Engineer: The target is a Galbibacter protein containing an antitoxin Xre/MbcA/ParS toxin-binding domain.

Target sequence: MNKELKELYLYGYKVFGDKTKFHLWLESKSSDLNGQTPASFLIKPYGIAILIGVLKKKEKNNQDIF

Starting minibinder: MLRALLDAFEAAIARERMSEPDRHLANLQRSVARDIVEIPDPSEDTKSEARFLLRVFKNQVESRPQHSPVDRAFLAMADPLLAALN

The predicted pose of the binder on its target:
């Protein structure tokens, strides 16, 4: 699997804790993405990098809450 | 049969000039397709990831108003790949 895809899945699992929640997030409209789904960004140039950035912010916020 | 479909898809990529967005999608498609064809006895996690990604790629290509030779080769391969994951 592509390096970017592997990294995306690593951060997705880290943030959501399970694959089902991560896949649901990928298909859900997100205010962080101006109402677009993360899945729609997967296929765009630099889209995976944008998604990893979103997940890193979520990870930091989770750690701060904890 | 999956190998022959993958070979045809990779040959189409090699022949076609593609914009950067089209090449990005083709690279993702190729990466997932190679995993399915080349990994013996994949884990359920690997299957789940591949199945989800193939569905995303297939929906994107099917939404295009016109299909390139690379798009057509991917679509010919997509359902056989999904079947192999069952």
């Amino acid at each position: 699997m592509n390096k970017e895809l592997k990294e995306l899945y690593l951060y997705g699992y880290k943030v959501f804790g399970d694959k089902t929640k991560f896949h649901l997030w990928l298909e859900s409209k997100s205010s962080d993405l101006n109402g677009q789904t993360p899945a729609s960004f997967l296929i765009k140039p630099y889209g995976i990098a944008i998604l990893i950035g979103v997940l890193k912010k979520k990870e930091k916020n989770n750690q701060d809450i904890f | 049969m999956l190998r022959a479909l993958l070979d045809a898809f990779e040959a189409a990529i090699a022949r076609e000039r593609m914009s950067e967005p089209d090449r990005h999608l083709a690279n993702l498609q190729r990466s997932v397709a190679r995993d399915i064809v080349e990994i013996p006895d994949p884990s359920e996690d690997t299957k789940s990831e591949a199945r989800f990604l193939l569905r995303v790629f297939k929906n994107q290509v099917e939404s295009r108003p016109q299909h390139s030779p690379v798009d057509r080769a991917f679509l010919a391969m997509a359902d056989p790949l999904l079947a192999a994951l069952n």

Analyst: All structures and binding effects here are computed, and would take experiments to confirm.

Engineer: Before I put the binder mutation F57→L on the order sheet, does it hurt binding?

Analyst: Yes, predicted binding suffers. F57, on the binder's third helix, rests against target I43, which leucine only grazes. The larger ring probably supplies reach that leucine lacks, although both are hydrophobic. We keep the starting design.

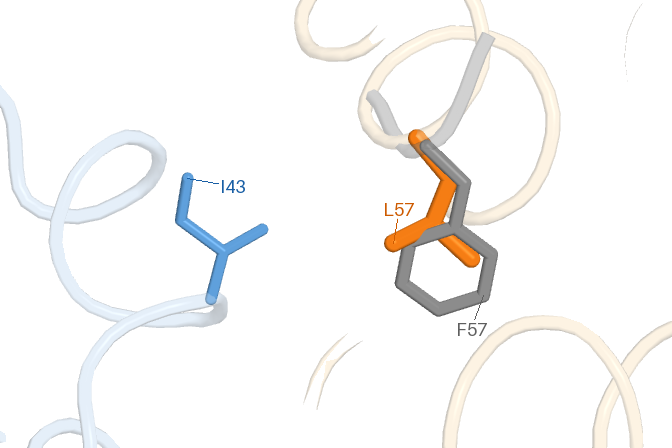
F57→L is shown beside target I43, with the old side chain gray, the new one orange and the target residue blue. Throughout, dashed lines are the polar contacts of just the one model drawn; only those that persist from model to model count as bonds in the text.

Engineer: Say we engineer D35→L/L53→E into the binder. Gain, loss, or no real change?

Analyst: A large predicted loss. D35, on helix 2, hydrogen-bonds to the backbone of target M1, while L53, on helix 3, sits among target L5, Y9 and L42. The variant cannot be placed reliably, so its contacts are unknown. Burying a charge in that hydrophobic patch is a plausible cause, but either mutation could contribute.

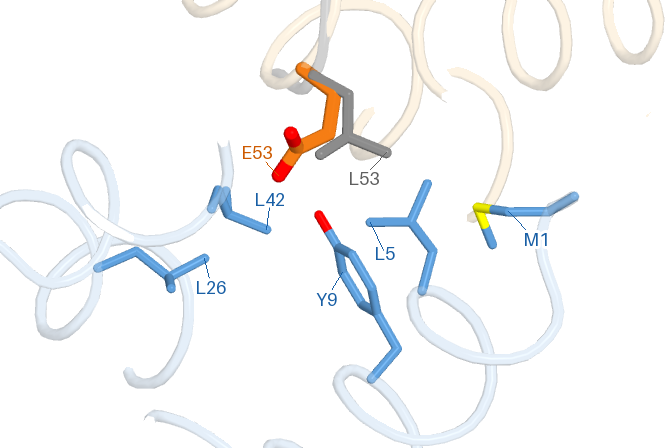
L53→E is overlaid on the earlier pose, with target M1, L5, Y9, L26 and L42.

Engineer: Would N59→R/Q60→H be a gain or a loss for binding?

Analyst: A predicted gain. On helix 3, N59 has no lasting partner, whereas arginine forms a salt bridge with target E27. Histidine lies against target I43, as glutamine does. Elsewhere, binder D45 adds a backbone hydrogen bond to target K19, and binder L53 reaches target M1. The new charge pair may explain the gain, though the mutations are not separated. Both carry forward in the best design so far.

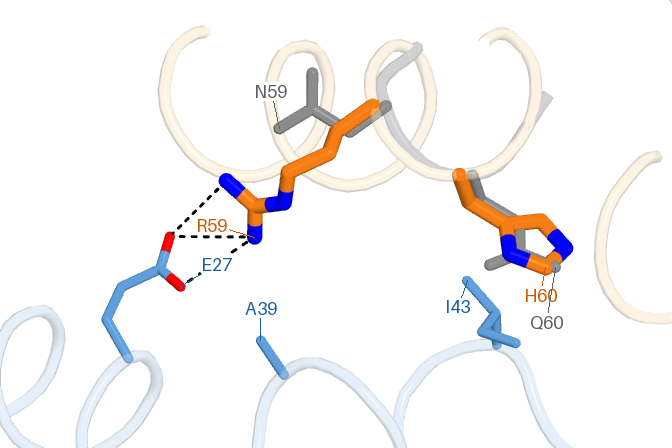
N59→R/Q60→H is shown with target E27, A39 and I43.

Engineer: Before I order S31→Y/S48→D on top of that, does it hurt binding?

Analyst: Yes, modelled binding is weaker, so both serines stay. On helix 3, D48 turns a faint contact with target K19 into a salt bridge. On helix 2, Y31 lies against target M1, N2 and L5 but gives up serine's hydrogen bond to the N2 backbone. Binder D35 also loses its hold on target M1. The bulky ring may disturb the fit around the target's N-terminus more than the salt bridge can repay.

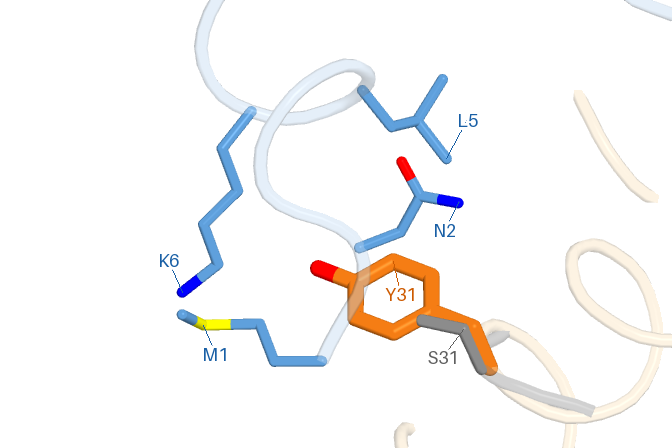
S31→Y is shown with target M1, N2, L5 and K6.

Engineer: Say we put in R59→F. Gain, loss, or no real change?

Analyst: A large computed loss. The salt bridge to target E27 disappears, and the binder adopts a different pose, with phenylalanine against target K19 and H23. An uncharged ring cannot replace arginine's pairing with a carboxylate, and it may favor a competing arrangement. R59 stays.

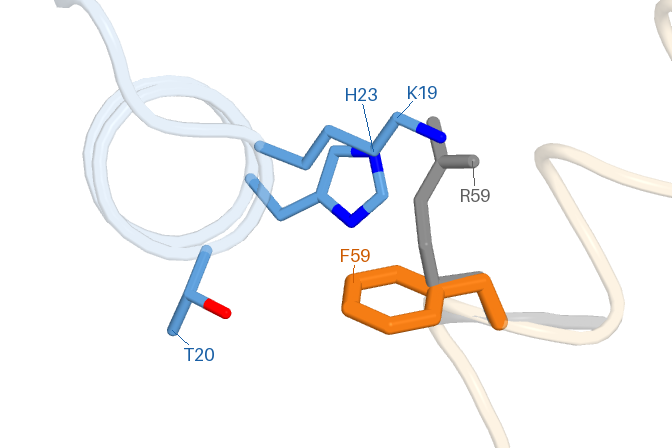
R59→F is shown near target K19, T20 and H23, with the old binder overlaid on the new pose.

Engineer: Would E49→Y/L53→A be a gain or a loss?

Analyst: A loss, predicted to be large. On helix 3, E49 hydrogen-bonds to target Y13 and pairs with K19, while tyrosine instead lies against target L5, K6 and Y9. L53 contacts target M1, L5 and Y9, but alanine only skims L5. Binder P21, H24 and L28 lose contacts too, although F52 and V56 pick up target L42. Hollowing out the hydrophobic center while adding bulk nearby probably shifts the fit.

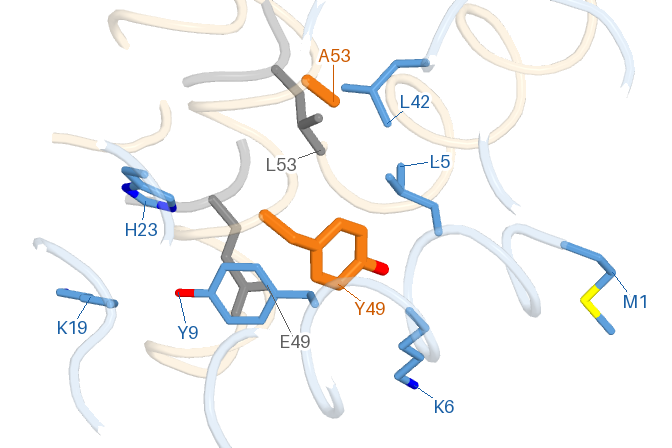
E49→Y/L53→A is shown with target residues including L5, K6, Y9 and K19.

Engineer: Before V56→N/R59→N goes on the order sheet, does it hurt binding?

Analyst: Yes, binding is expected to suffer. V56, on helix 3, sits against target A39, whereas asparagine makes only glancing contacts there and nearby. Returning position 59 to asparagine removes the bridge to target E27. Both a nonpolar contact and a charge pair are given up, and this round cannot apportion the cost.

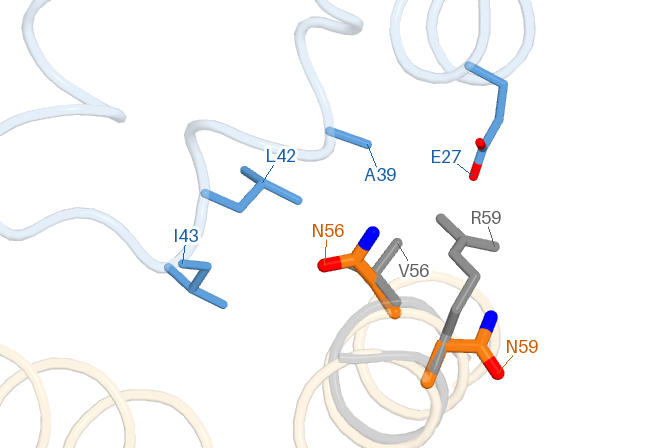
V56→N/R59→N is shown with target E27, A39, L42 and I43.

Engineer: Suppose we build in H24→R/E49→Y. Gain, loss, or no real change?

Analyst: Loss, according to the prediction. H24, on helix 2, nestles against the target's I43 to P45 loop and hydrogen-bonds to the backbones of L42 and K44. Arginine keeps the K44 bond and gains a salt bridge to target E4, but loses the rest. Y49 touches target M1 and Y9 without glutamate's links to Y13 and K19. The new charge pair apparently cannot offset the combined losses.

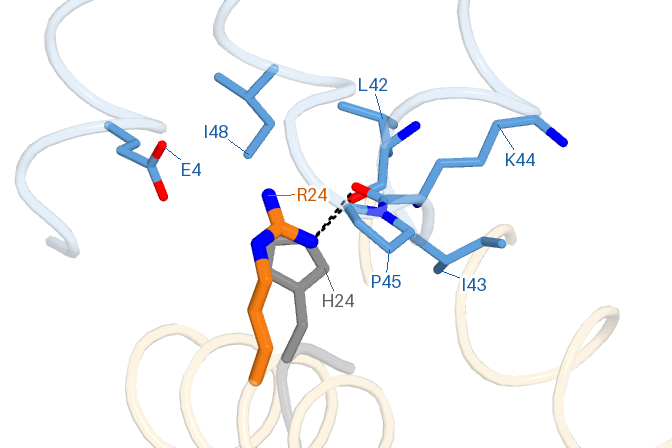
H24→R is shown with target E4, L42, I43, K44, P45 and I48.

Engineer: Would P21→E be a gain or a loss?

Analyst: Neither one, as modelled. Both residues, on helix 2, lean on target P45, which suggests some tolerance here. Binder D45 loses its backbone hydrogen bond to target K19, and binder L53 its contact with target M1, at no evident cost. The best design so far keeps proline.

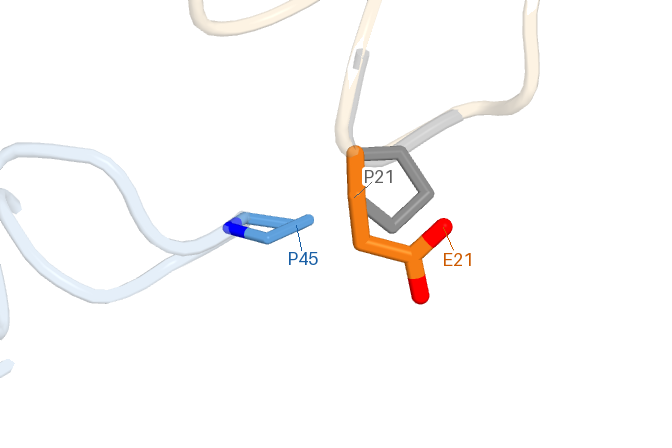
P21→E is shown beside target P45.

Engineer: Before I order S48→T/F52→T, tell me: does it hurt binding?

Analyst: Yes, predicted binding suffers badly. F52, on helix 3, spreads across target H23, L26 and E27, which threonine scarcely reaches. T48 makes firmer contact with target H23 than serine does, but binder H24 and D45 each lose an interaction. Removing the broad aromatic surface is the likelier cause, though it is not tested alone.

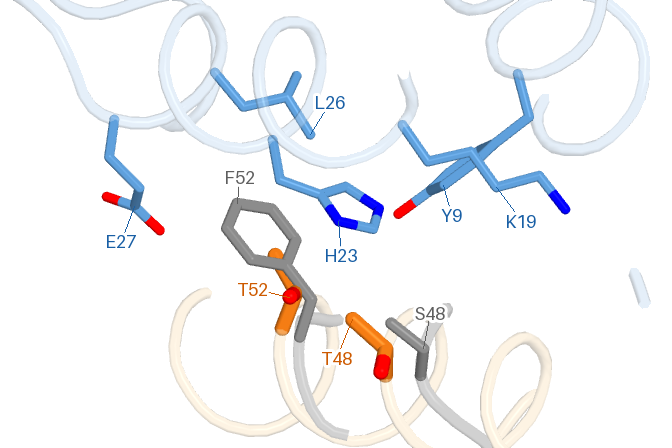
S48→T/F52→T is shown with target Y9, K19, H23, L26 and E27.

Engineer: Say we engineer in I36→V/E49→A. Gain, loss, or no real change?

Analyst: A computed gain. Position 36, on helix 2, has no persistent target contact with either side chain. A49 still touches target M1 and Y9, but gives up glutamate's hydrogen bond to Y13 and salt bridge to K19. The contacts do not explain the improvement. Perhaps those polar bonds fail to repay the cost of stripping water from glutamate, or valine helps within the binder. Both mutations join the best design so far.

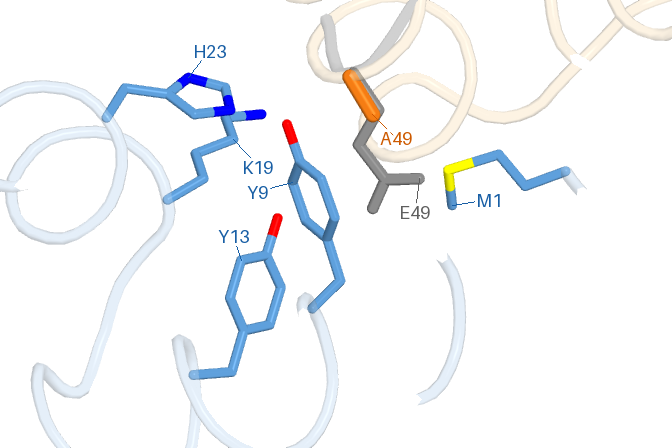
E49→A is shown with target M1, Y9, Y13, K19 and H23.

Engineer: From there, would D45→W/A49→T be a gain or a loss?

Analyst: A predicted loss. D45, on helix 3, forms a salt bridge with target K19. Tryptophan instead lies against target Y9 and K19, with a backbone hydrogen bond to the lysine. T49 keeps alanine's contacts and also hydrogen-bonds to that lysine, as does binder S48. These neutral partners may be a poor exchange for a negative charge, or the added bulk may fit awkwardly.

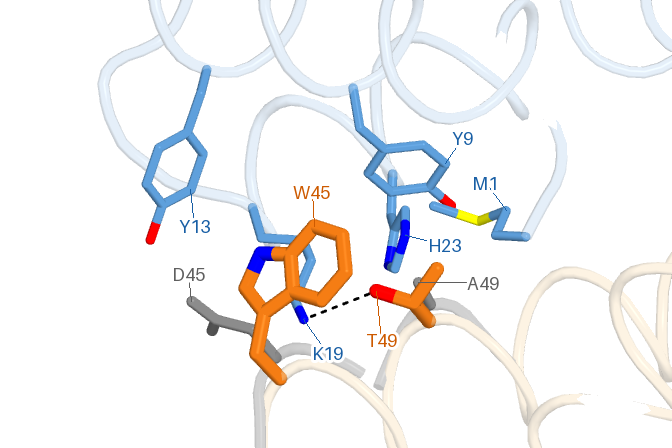
D45→W/A49→T is shown with target M1, Y9, Y13, K19 and H23.

Engineer: Before I add D35→V/F57→L to the order, does it hurt binding?

Analyst: Yes, computed binding weakens. V35 still touches target M1, but its side chain cannot make aspartate's hydrogen bond to the backbone. L57 again falls almost out of reach of target I43. Since F57→L is unfavorable alone in the first round, the effect of valine itself remains uncertain.

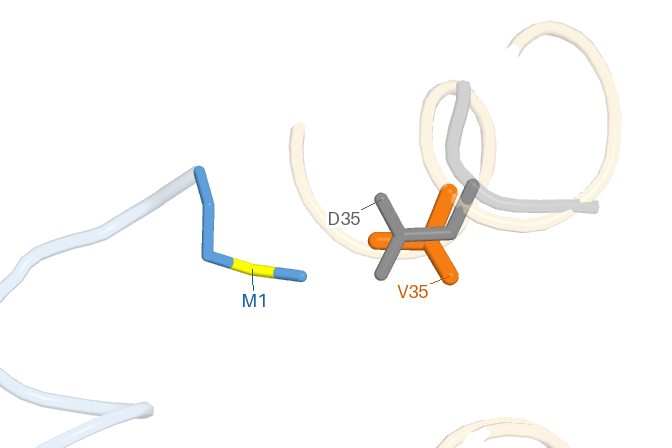
D35→V is shown beside target M1.

Engineer: Say we introduce L28→S/L53→W. Gain, loss, or no real change?

Analyst: A large loss in the prediction. L28, on helix 2, contacts target L5 and I48, while serine only brushes N2 and L5. W53 keeps leucine's contacts with target L5 and Y9, adds L8 and L42, and hydrogen-bonds to the L5 backbone. However, binder P21 and H24 let go of target P45 and K44, respectively. Tryptophan may pry the binder away from that loop while serine leaves a hydrophobic gap.

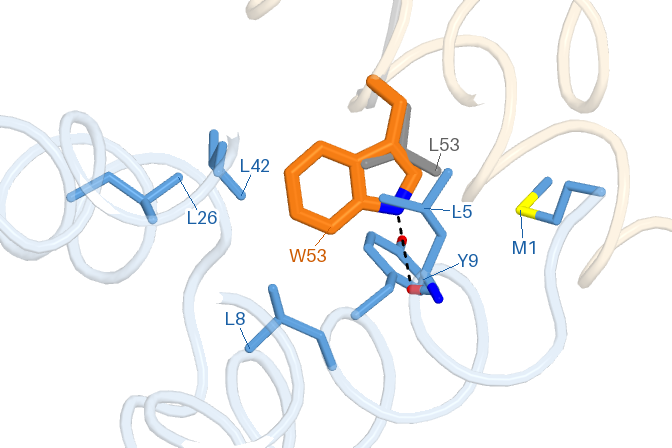
L53→W is shown near target L5, L8, Y9 and L42, with the old binder overlaid on the new pose.

Engineer: Would H24→V be a gain or a loss?

Analyst: A modelled loss. Valine cannot make histidine's hydrogen bonds to the backbones of target L42 and K44, and it hardly meets I43, K44 and P45. This single mutation supports the idea that the loop needs a side chain with both reach and polar atoms. H24 stays.

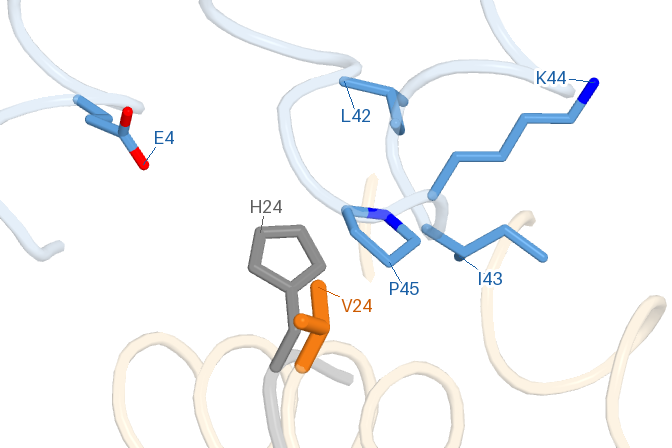
H24→V is shown with target E4, L42, I43, K44 and P45.

Engineer: Before I order M1→S, at the binder's own N-terminus, does it hurt binding?

Analyst: No, it is actually predicted to help. Neither methionine nor serine at this loop position makes a stable contact with the target, so the interface offers no explanation. The mutation is kept.

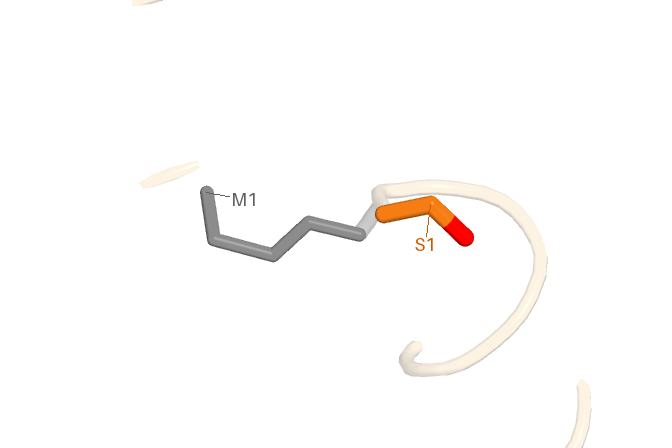
The binder's M1→S is shown, with no target residue close enough to draw.

Engineer: Which design comes out best overall?

Analyst: The one carrying M1→S/I36→V/E49→A/N59→R/Q60→H. Its predicted binding ranks far above that of the start, and its interface is modelled with confidence.

Its sequence: SLRALLDAFEAAIARERMSEPDRHLANLQRSVARDVVEIPDPSEDTKSAARFLLRVFKRHVESRPQHSPVDRAFLAMADPLLAALN

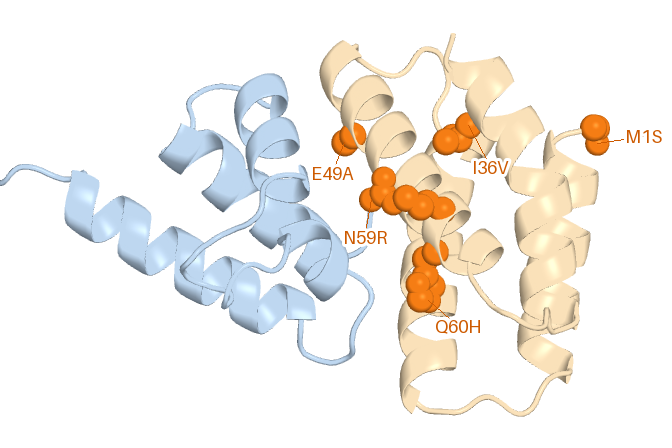
The whole final complex is shown with the target pale blue, the binder pale orange and side chains that differ from the start as orange spheres.

Engineer: So what does this target want from a binder?

Analyst: The predictions favor a closely fitted hydrophobic center on binder helices 2 and 3. Leucines at 28 and 53 together cover target L5, Y9, L42 and I48. Phenylalanine at 52 spans target H23, L26 and E27, valine at 56 meets target A39, and binder L25, F57 and H60 gather around target I43.

Around that center, they favor polar side chains that bond to the target's backbone: H24 to L42 and K44, S31 to N2, and D35 to M1. They also favor arginine at 59 opposite target E27, a small alanine at 49 beside target Y9, and aspartate at 45 near target K19. Position 21 accepts either proline or glutamate.

Single mutations argue against shrinking F57 to leucine, or replacing H24 or R59 with a hydrophobic residue. Paired mutations suggest, less certainly, avoiding a charge or a big size change at 53, small polar residues at 28, 52 and 56, and bulky aromatics at 31, 45 and 49. Extra contacts alone are a poor guide, since several variants add a salt bridge or hydrogen bond and are still predicted to bind less well.